The target was a CENP-V/GFA domain-containing protein from leotiomyceta.

Target sequence: MVLNGSCMCGKVKYQADADPAVKAMCHCQNCQKFSGSAFTTNFILPRSAFKLLSEKLGILGAPKHGEYTADSWFTYRAYFCGDCGSSLYGEPDSMPQMMSIKAGTLNNGAAQLTEGKIDAEAFVKRRVAYLKPIDGATQVEGMIQL

Starting antibody Fv, numbered sequentially along each chain: VH: QVQLQESGPGLVKPSETLSLTCTVSGFTEKVFFDHWVRQAPGKGLEWLGVIFSTGLPVYNTPFTSRLTISVDTSKNQFSLKLSSVTAADTAVYYCARANLVPEDHWGQGTLVTVSS VL: EIVLTQSPDFQSVTPKEKVTITCRASQSIKRILHWYQQKPDQSPKLLIKHASELMSGIPSRFSGSGSGTDFTLTINSLEAEDAATYYCQQSYEFPFTFGQGTKLEIK

Predicted complex (target, then binder):
């Protein structure tokens, strides 16, 4: 029910009071660069359920962000810890009512990733050759949109 | 071909609960967003809410205390319950399903009249 | 909540003329605005998503433009079958909202 996450140094902390609406892998080039990996794993949920606990305390670090334009006129704000570099969450303009949590930053992330099922894969033409499609996941050629 | 069909009573008494089911056929994707939209006679469209295929609902603000939207993925159905209805709830009710592209599909609509 | 205000409410138009319908949002919704067509006794049909993306199967005489708060639906050469009510709709934030509608009639 309540998801708790943080950067690796602990200075940025967040909470989400909802189950994910969509669990998705994204294979786009920007996600590969943002993660330094073959893909990102995202728990997508309403913005109204998300809160940044570090703001509430006033002494914890606020995340920094960058923006980039994916594929066209959609922008994405990627949030990361300025002290340790952890990639935390993003604000996709393709579904601005939603937040995209990077699942690896969840405090119980191994359990969530192990027991969770991936609902969808985005930008599947860019999936690297050593990966196979996830069985049962919707294969989307572009970005996920609402 | 994807088809949506609303079903339920066309006449509901004031103070009772309006209950509708949308049955979806020809849709095979596992991730979807199911909406209810209504239209009072001679009026515009009013969004009531959405339920994600995971069961997470989001309701329009004036309906949060009266509205329940649910989904049964095994039956490929989703439903609307609106409690404590009045004449102001008389409308054509539409169900709609959208995918992640998005592409949407709408039912034909069903008139529900709230009257004694 | 985001209010969408359409103009005009009603328009009577001669076939083959150009028609312009506007939608103004109460705050910036970037390009997250969609246009629907509703013919009498029918359900709404999505014409254009994200301000300017024409949906598959929709005639090229339909086009959309705009971003931020001001959006326009254009029908370049009106045909008789285009007599309908047109709605803008935003999915920028919950709750989703529709404009009040613009009814087009053919003279």
């Amino acid at each position: 029910m309540v998801l708790n996450g943080s950067c690796m140094c602990g200075k940025v902390k967040y909470q989400a009071d909802a189950d994910p609406a969509v669990k998705a892998m994204c294979h786009c080039q920007n996600c590969q660069k943002f993660s330094g990996s073959a893909f990102t794993t995202n728990f997508i949920l309403p913005r109204s359920a998300f809160k940044l606990l570090s703001e509430k305390l006033g002494i914890l670090g606020a995340p920094k962000h960058g923006e980039y334009t994916a594929d066209s006129w959609f922008t994405y704000r990627a949030y990361f810890c300025g002290d340790c570099g952890s990639s935390l969450y993003g604000e996709p303009d393709s579904m601005p009512q939603m937040m995209s949590i990077k699942a690896g930053t969840l405090n119980n992330g191994a359990a969530q990733l192990t027991e969770g099922k991936i609902d969808a894969e985005a930008f599947v033409k860019r999936r690297v050759a050593y990966l196979k499609p996830i069985d049962g996941a919707t294969q989307v050629e572009g970005m996920i949109q609402l | 071909q994807v088809q949506l069909q609303e079903s339920g009573p066309g006449l509901v008494k004031p103070s009772e609960t309006l209950s509708l089911t949308c049955t979806v056929s020809g849709f095979t994707e596992k991730v979807f967003f199911d909406h209810w939209v209504r239209q009072a006679p001679g009026k515009g469209l009013e969004w009531l809410g959405v339920i994600f295929s995971t069961g997470l609902p989001v309701y329009n603000t004036p309906f949060t205390s009266r509205l329940t939207i649910s989904v049964d993925t095994s039956k490929n159905q989703f439903s609307l319950k609106l409690s404590s209805v009045t004449a102001a709830d008389t409308a054509v009710y539409y169900c709609a399903r959208a995918n992640l592209v998005p592409e949407d599909h709408w039912g034909q609509g069903t008139l529900v009249t709230v009257s004694s | 909540e985001i209010v969408l205000t359409q103009s005009p409410d009603f328009q009577s138009v001669t076939p083959k003329e150009k028609v312009t319908i506007t939608c103004r949002a109460s705050q910036s919704i970037k390009r997250i605005l969609h246009w629907y067509q509703q013919k009498p006794d029918q359900s709404p049909k999505l014409l254009i998503k994200h301000a300017s993306e024409l949906m598959s199967g929709i005639p090229s005489r339909f086009s959309g433009s705009g971003s931020g708060t001001d959006f326009t639906l254009t029908i370049n050469s009106l045909e008789a079958e285009d007599a309908a009510t047109y709605y803008c709709q935003q999915s920028y934030e919950f709750p989703f909202t529709f404009g009040q509608g613009t009814k087009l009639e053919i003279k």

All structures were predicted, and effects on binding were judged by a model's scoring of the interface rather than measured.

The first variant carried H:V58F, at a CDR-H2 valine with no consistent target contact (H: and L: mark the heavy and light chains; target residues have no prefix). It ranked far lower than its parent, the starting design. The model could not place it confidently on the target, so no contacts explain the drop, though the ring may have crowded the loop.

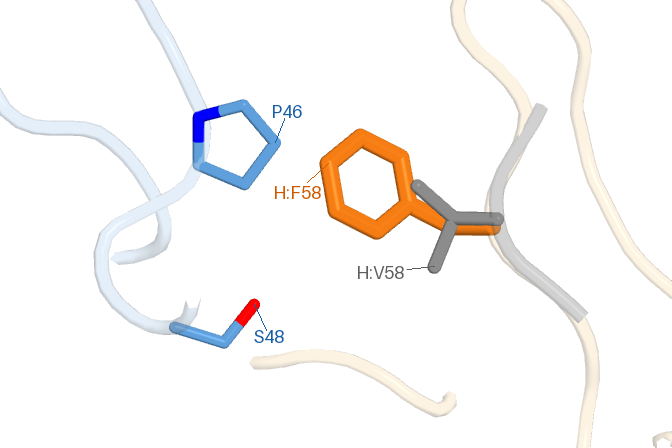
H:V58F overlaid on the parent's pose near P46 and S48, with the old side chain gray, the new one orange and target residues blue. These views use one predicted model apiece and draw its polar contacts as dashes; a bond that most other predictions lack is treated as absent in the text.

L:H50T replaced a CDR-L2 histidine that lay against target W73, F74 and Q145. Predicted affinity was far lower, and no reliable complex emerged. A short, branched threonine probably could not cover the aromatic patch as the flat imidazole had.

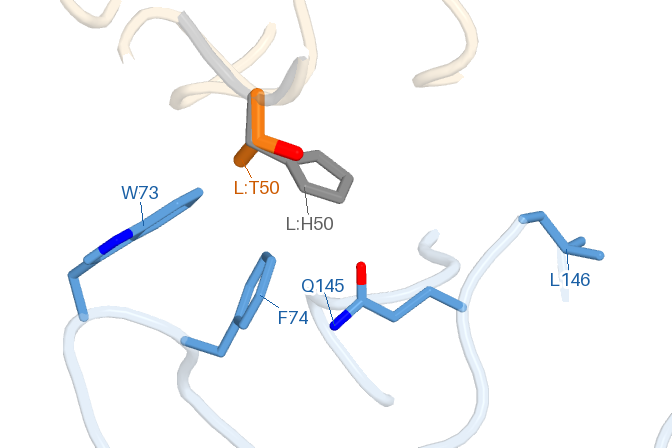
L:H50T overlaid on the parent's pose, with target W73, F74, Q145 and L146.

Next, H:T54V and H:N99H altered a CDR-H2 threonine resting on A21 and a CDR-H3 asparagine that grazed Q145. This variant was far inferior by the score, and its placement was uncertain. Either the missing hydroxyl or the bulkier histidine could have been responsible.

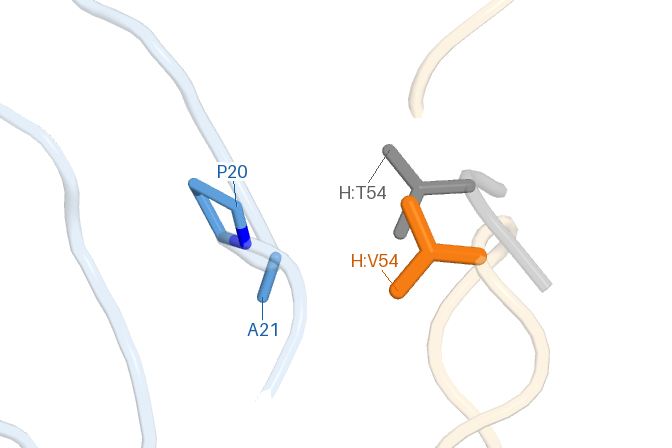
H:T54V beside target P20 and A21.

H:F52H exchanged the CDR-H2 ring that sat against A21 and M98. The variant ranked far lower. No dependable binding geometry was available to inspect, but a smaller, polar ring plausibly suited these nonpolar side chains less well.

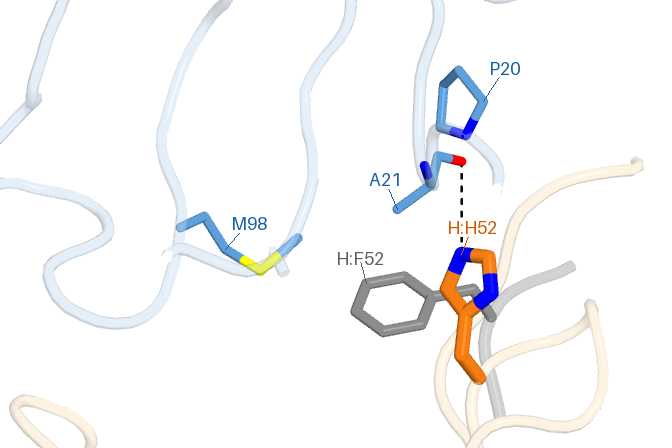
H:F52H with target P20, A21 and M98.

H:F33K was paired with L:Y92L. The CDR-H1 phenylalanine had touched V22 and L146, while the CDR-L3 tyrosine lay on P96 and shared a backbone hydrogen bond with Q97. Predicted affinity was lower. The lysine left V22 but stayed on L146 and hydrogen-bonded to its backbone; the leucine preserved the tyrosine's contacts, and L:S91 lost its backbone bond to Q97. Partly burying a charge or removing the tyrosine ring may have been costly, but the two effects could not be separated.

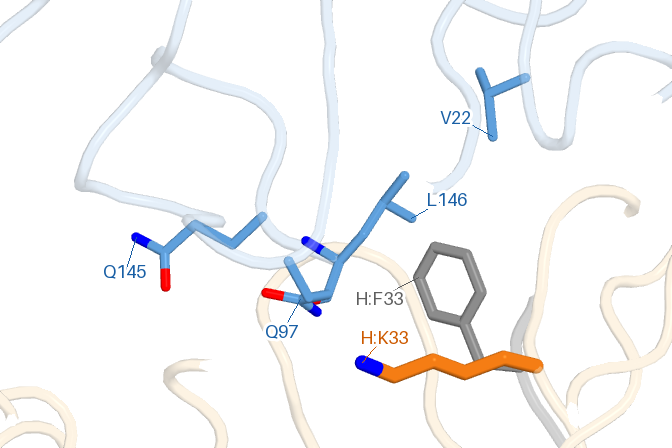
H:F33K among target V22, Q97, Q145 and L146.

H:F52W enlarged the ring on A21 and M98, while L:R31I replaced a CDR-L1 arginine lying against W73. Together they ranked far lower. The tryptophan additionally reached L146 and the isoleucine touched F74 instead of W73, while H:F33 lost V22 and L:S91 lost its bond to Q97. The indole may have displaced its neighbours, although giving up the arginine's contact could also have mattered.

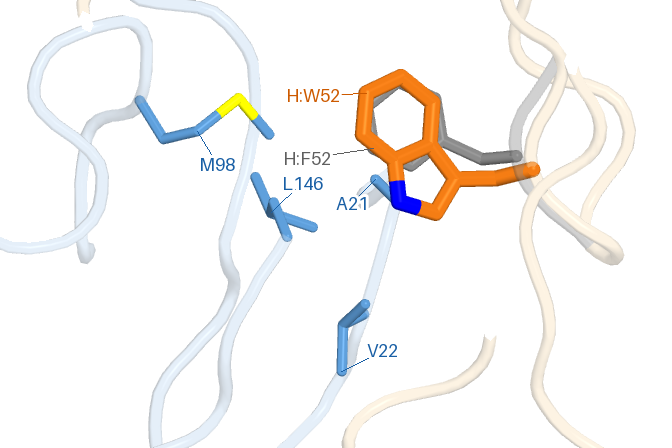
H:F52W with target A21, V22, M98 and L146.

In CDR-H3, H:V101N changed a valine that only brushed Q145. Predicted affinity was essentially unchanged, and the starting design remained the parent. The asparagine was equally peripheral, which probably explains why its polarity mattered little.

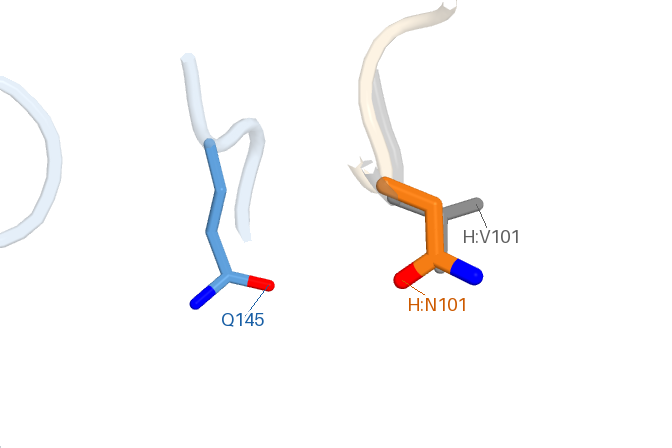
H:V101N near target Q145.

H:T54S removed a methyl group from the threonine on A21. The variant ranked higher and became the parent. Serine still touched A21, so the contacts alone did not explain the gain; an unbranched side chain may have fitted more easily here while retaining the hydroxyl.

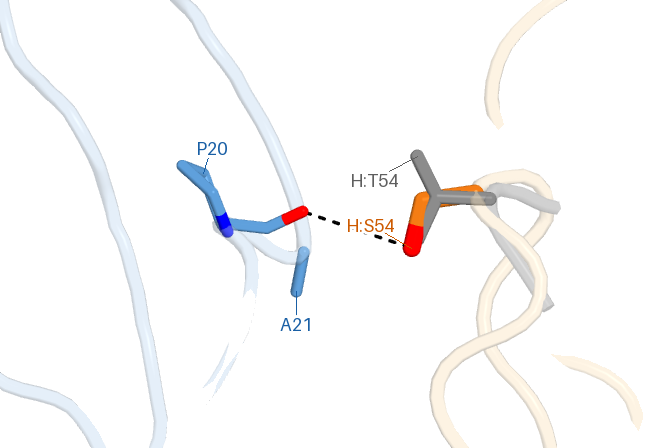
H:T54S beside target P20 and A21.

On that background, H:L56M replaced a CDR-H2 leucine touching A21 and P46, and L:E93Y replaced a CDR-L3 glutamate that skimmed Q97. The pair was far inferior by the score. Methionine kept the leucine's partners and tyrosine settled against P96 and Q97, but H:L100 lost its backbone hydrogen bond with Q145 and H:V31 lost contact with V22. L:K30 also moved away from the like-charged R77. Such scattered effects suggested a shift of the whole interface that outweighed any local gain.

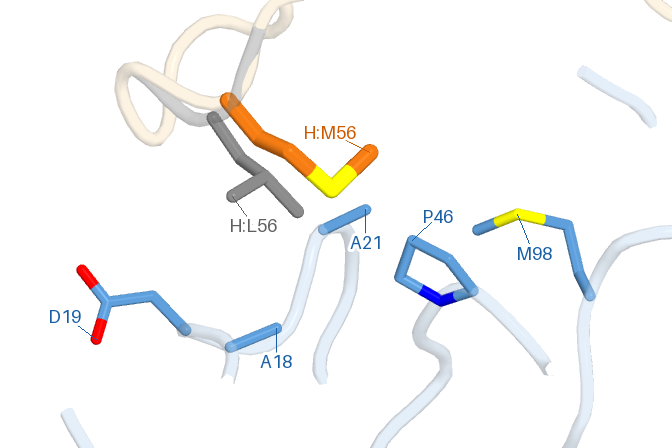
H:L56M with target A18, D19, A21, P46 and M98.

H:P102L changed a CDR-H3 proline that scarcely reached Q145 and L146, the last residues of the target chain. Predicted affinity was higher, and the change was carried forward. Leucine made full contact with both, while H:L100 gained T138 and the framework residue L:K49 formed a hydrogen bond to Q145. The longer nonpolar side chain probably filled space beside the target's tail, and releasing proline's backbone constraint may have helped the loop settle.

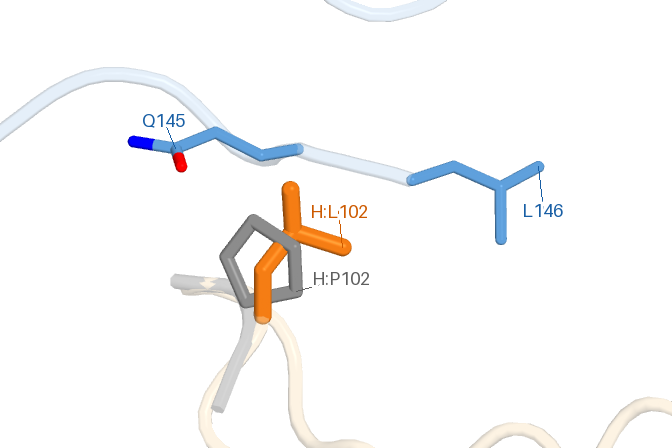
H:P102L beside target Q145 and L146.

H:S54V put valine in place of the serine on A21. It ranked far lower than the parent. Valine still touched A21, but H:L56 lost that residue and L:F94 lost M98. Since valine resembles threonine in shape but lacks its hydroxyl, the position appeared to prefer both a small size and a polar tip.

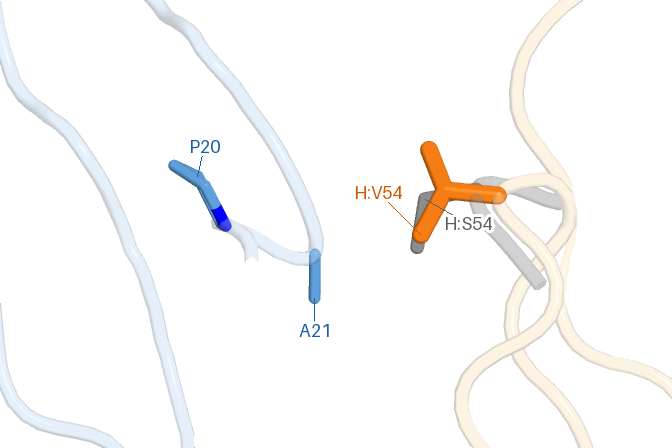
H:S54V beside target P20 and A21.

H:N99L replaced the asparagine at the fringe of Q145. By the score, this variant was inferior. Leucine made the same marginal contact, leaving the result unexplained at the interface; the asparagine may instead have supported the shape of CDR-H3.

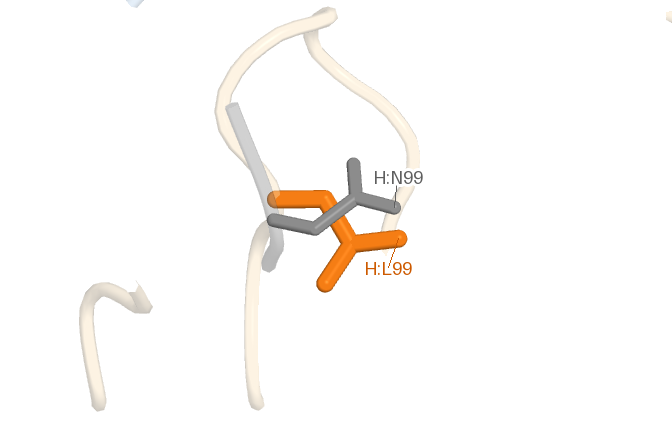
H:N99L, with no target residue close enough to be drawn.

H:F33Q and L:S91H altered two neighbours of L146. The phenylalanine had touched V22 and L146, and the CDR-L3 serine had hydrogen-bonded to the L146 backbone and, through its own backbone, to Q97. The variant was superior by the score, and both changes joined the parent. Glutamine retained only the L146 contact, and histidine only the L146 bond. Elsewhere, H:S54 gained a hydrogen bond to the P20 backbone and L:I32 reached S94, while H:L100 let go of T138. The polar pair may have seated the target's terminus more comfortably, but neither change could be credited alone.

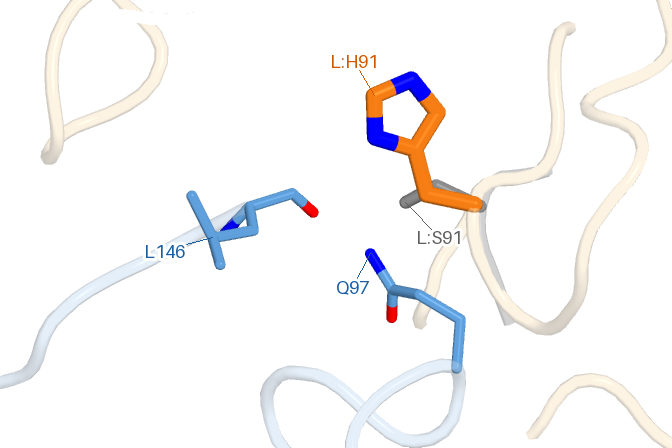
L:S91H with target Q97 and L146.

H:S54W was combined with L:S52M. The heavy-chain serine had touched A21 and bonded to the P20 backbone, whereas the CDR-L2 serine merely grazed W73. Predicted affinity was far lower. Tryptophan gave up that bond and spread over A21, M98 and L146, and methionine found no lasting partner. H:F52 lost A21 and L146, and H:Q33 lost L146, suggesting that the indole took its surface from its neighbours.

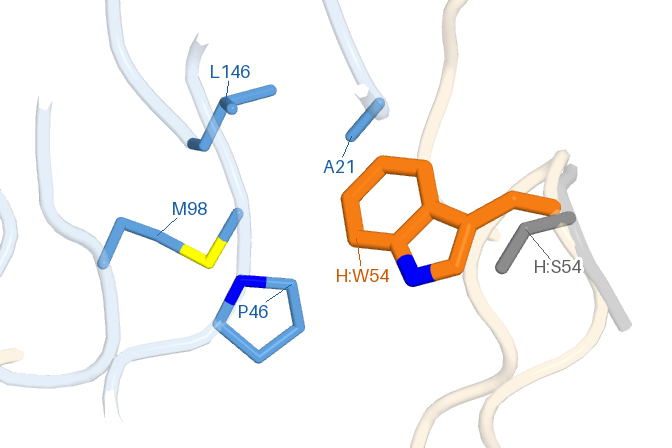
H:S54W, with the parent overlaid on the variant's pose, near target A21, P46, M98 and L146.

L:E93D shortened the glutamate at the edge of Q97. The variant ranked about level with the parent and was not kept. Aspartate preserved both the charge and the glancing contact, so the target probably saw little difference.

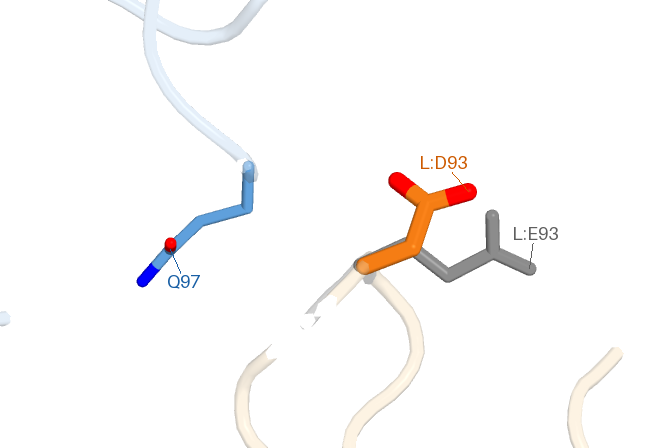
L:E93D near target Q97.

H:Q33G removed the side chain touching L146, and H:L56K put a charge in place of the leucine on A21 and P46. This combination ranked far lower. Glycine made no persistent contact, while lysine turned to A18 and hydrogen-bonded to the D17 backbone. The new bond apparently could not repay the packing lost at the two sites, though each one's share was unknown.

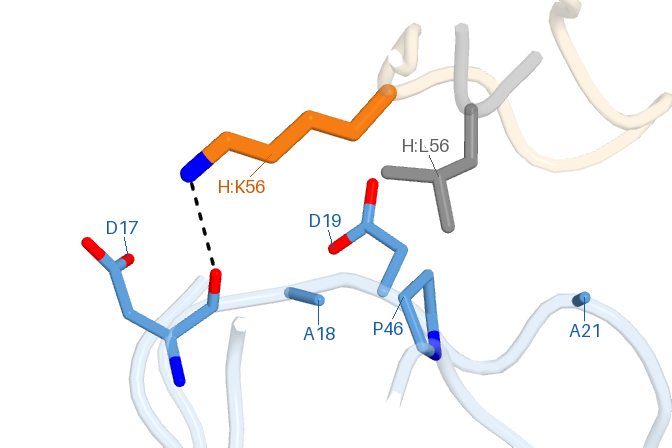
H:L56K with target D17, A18, D19, A21 and P46.

The best design overall carried H:F33Q, H:T54S, H:P102L and L:S91H. It ranked far higher than the start, and its interface was predicted with confidence.

Final sequence: VH: QVQLQESGPGLVKPSETLSLTCTVSGFTEKVFQDHWVRQAPGKGLEWLGVIFSSGLPVYNTPFTSRLTISVDTSKNQFSLKLSSVTAADTAVYYCARANLVLEDHWGQGTLVTVSS VL: EIVLTQSPDFQSVTPKEKVTITCRASQSIKRILHWYQQKPDQSPKLLIKHASELMSGIPSRFSGSGSGTDFTLTINSLEAEDAATYYCQQHYEFPFTFGQGTKLEIK

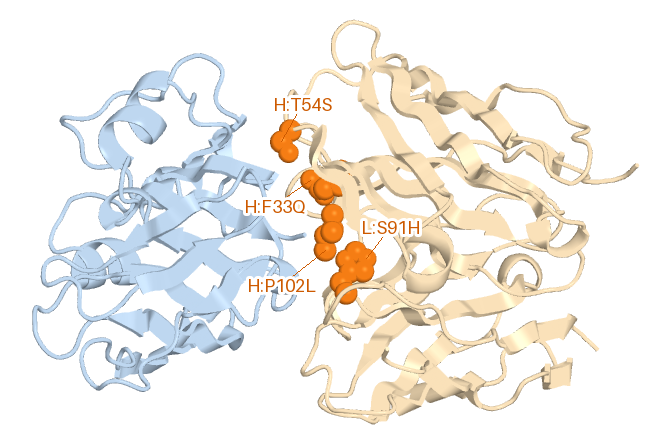
The whole final complex, with the target pale blue, the binder pale orange and side chains that differ from the start as orange spheres.

Taken together, the predictions favored a binder that enclosed the target's C-terminal tail with both nonpolar packing and hydrogen bonds. H:L100 lay on V140 and I144 and paired its backbone with Q145, while H:L102 covered Q145 and L146. L:K49 bonded to Q145, and the polar H:Q33 and L:H91, tested only as a pair, met L146.

Around A21, P46 and M98, they favored moderately sized hydrophobic residues, H:F52 and H:L56, beside the small hydroxyl-bearing H:S54 at the P20 backbone. On the light-chain side, L:R31, L:I32 and the ring of L:H50 covered the W73 and F74 patch, and the aromatic L:Y92, L:F94 and L:F96 lined the stretch from P96 to M98. L:K30 formed a salt bridge with D93, although its contribution was never tested.

The predictions argued against valine in place of H:S54, histidine for H:F52 and threonine for L:H50. Less directly, because these came in paired changes, they also disfavored tryptophan in the A21 patch and replacement of H:L56. Slight or absent target contact did not make a position free to vary: H:V101 and L:E93 tolerated modest changes, but larger residues in place of H:V58 or H:N99 lowered predicted affinity.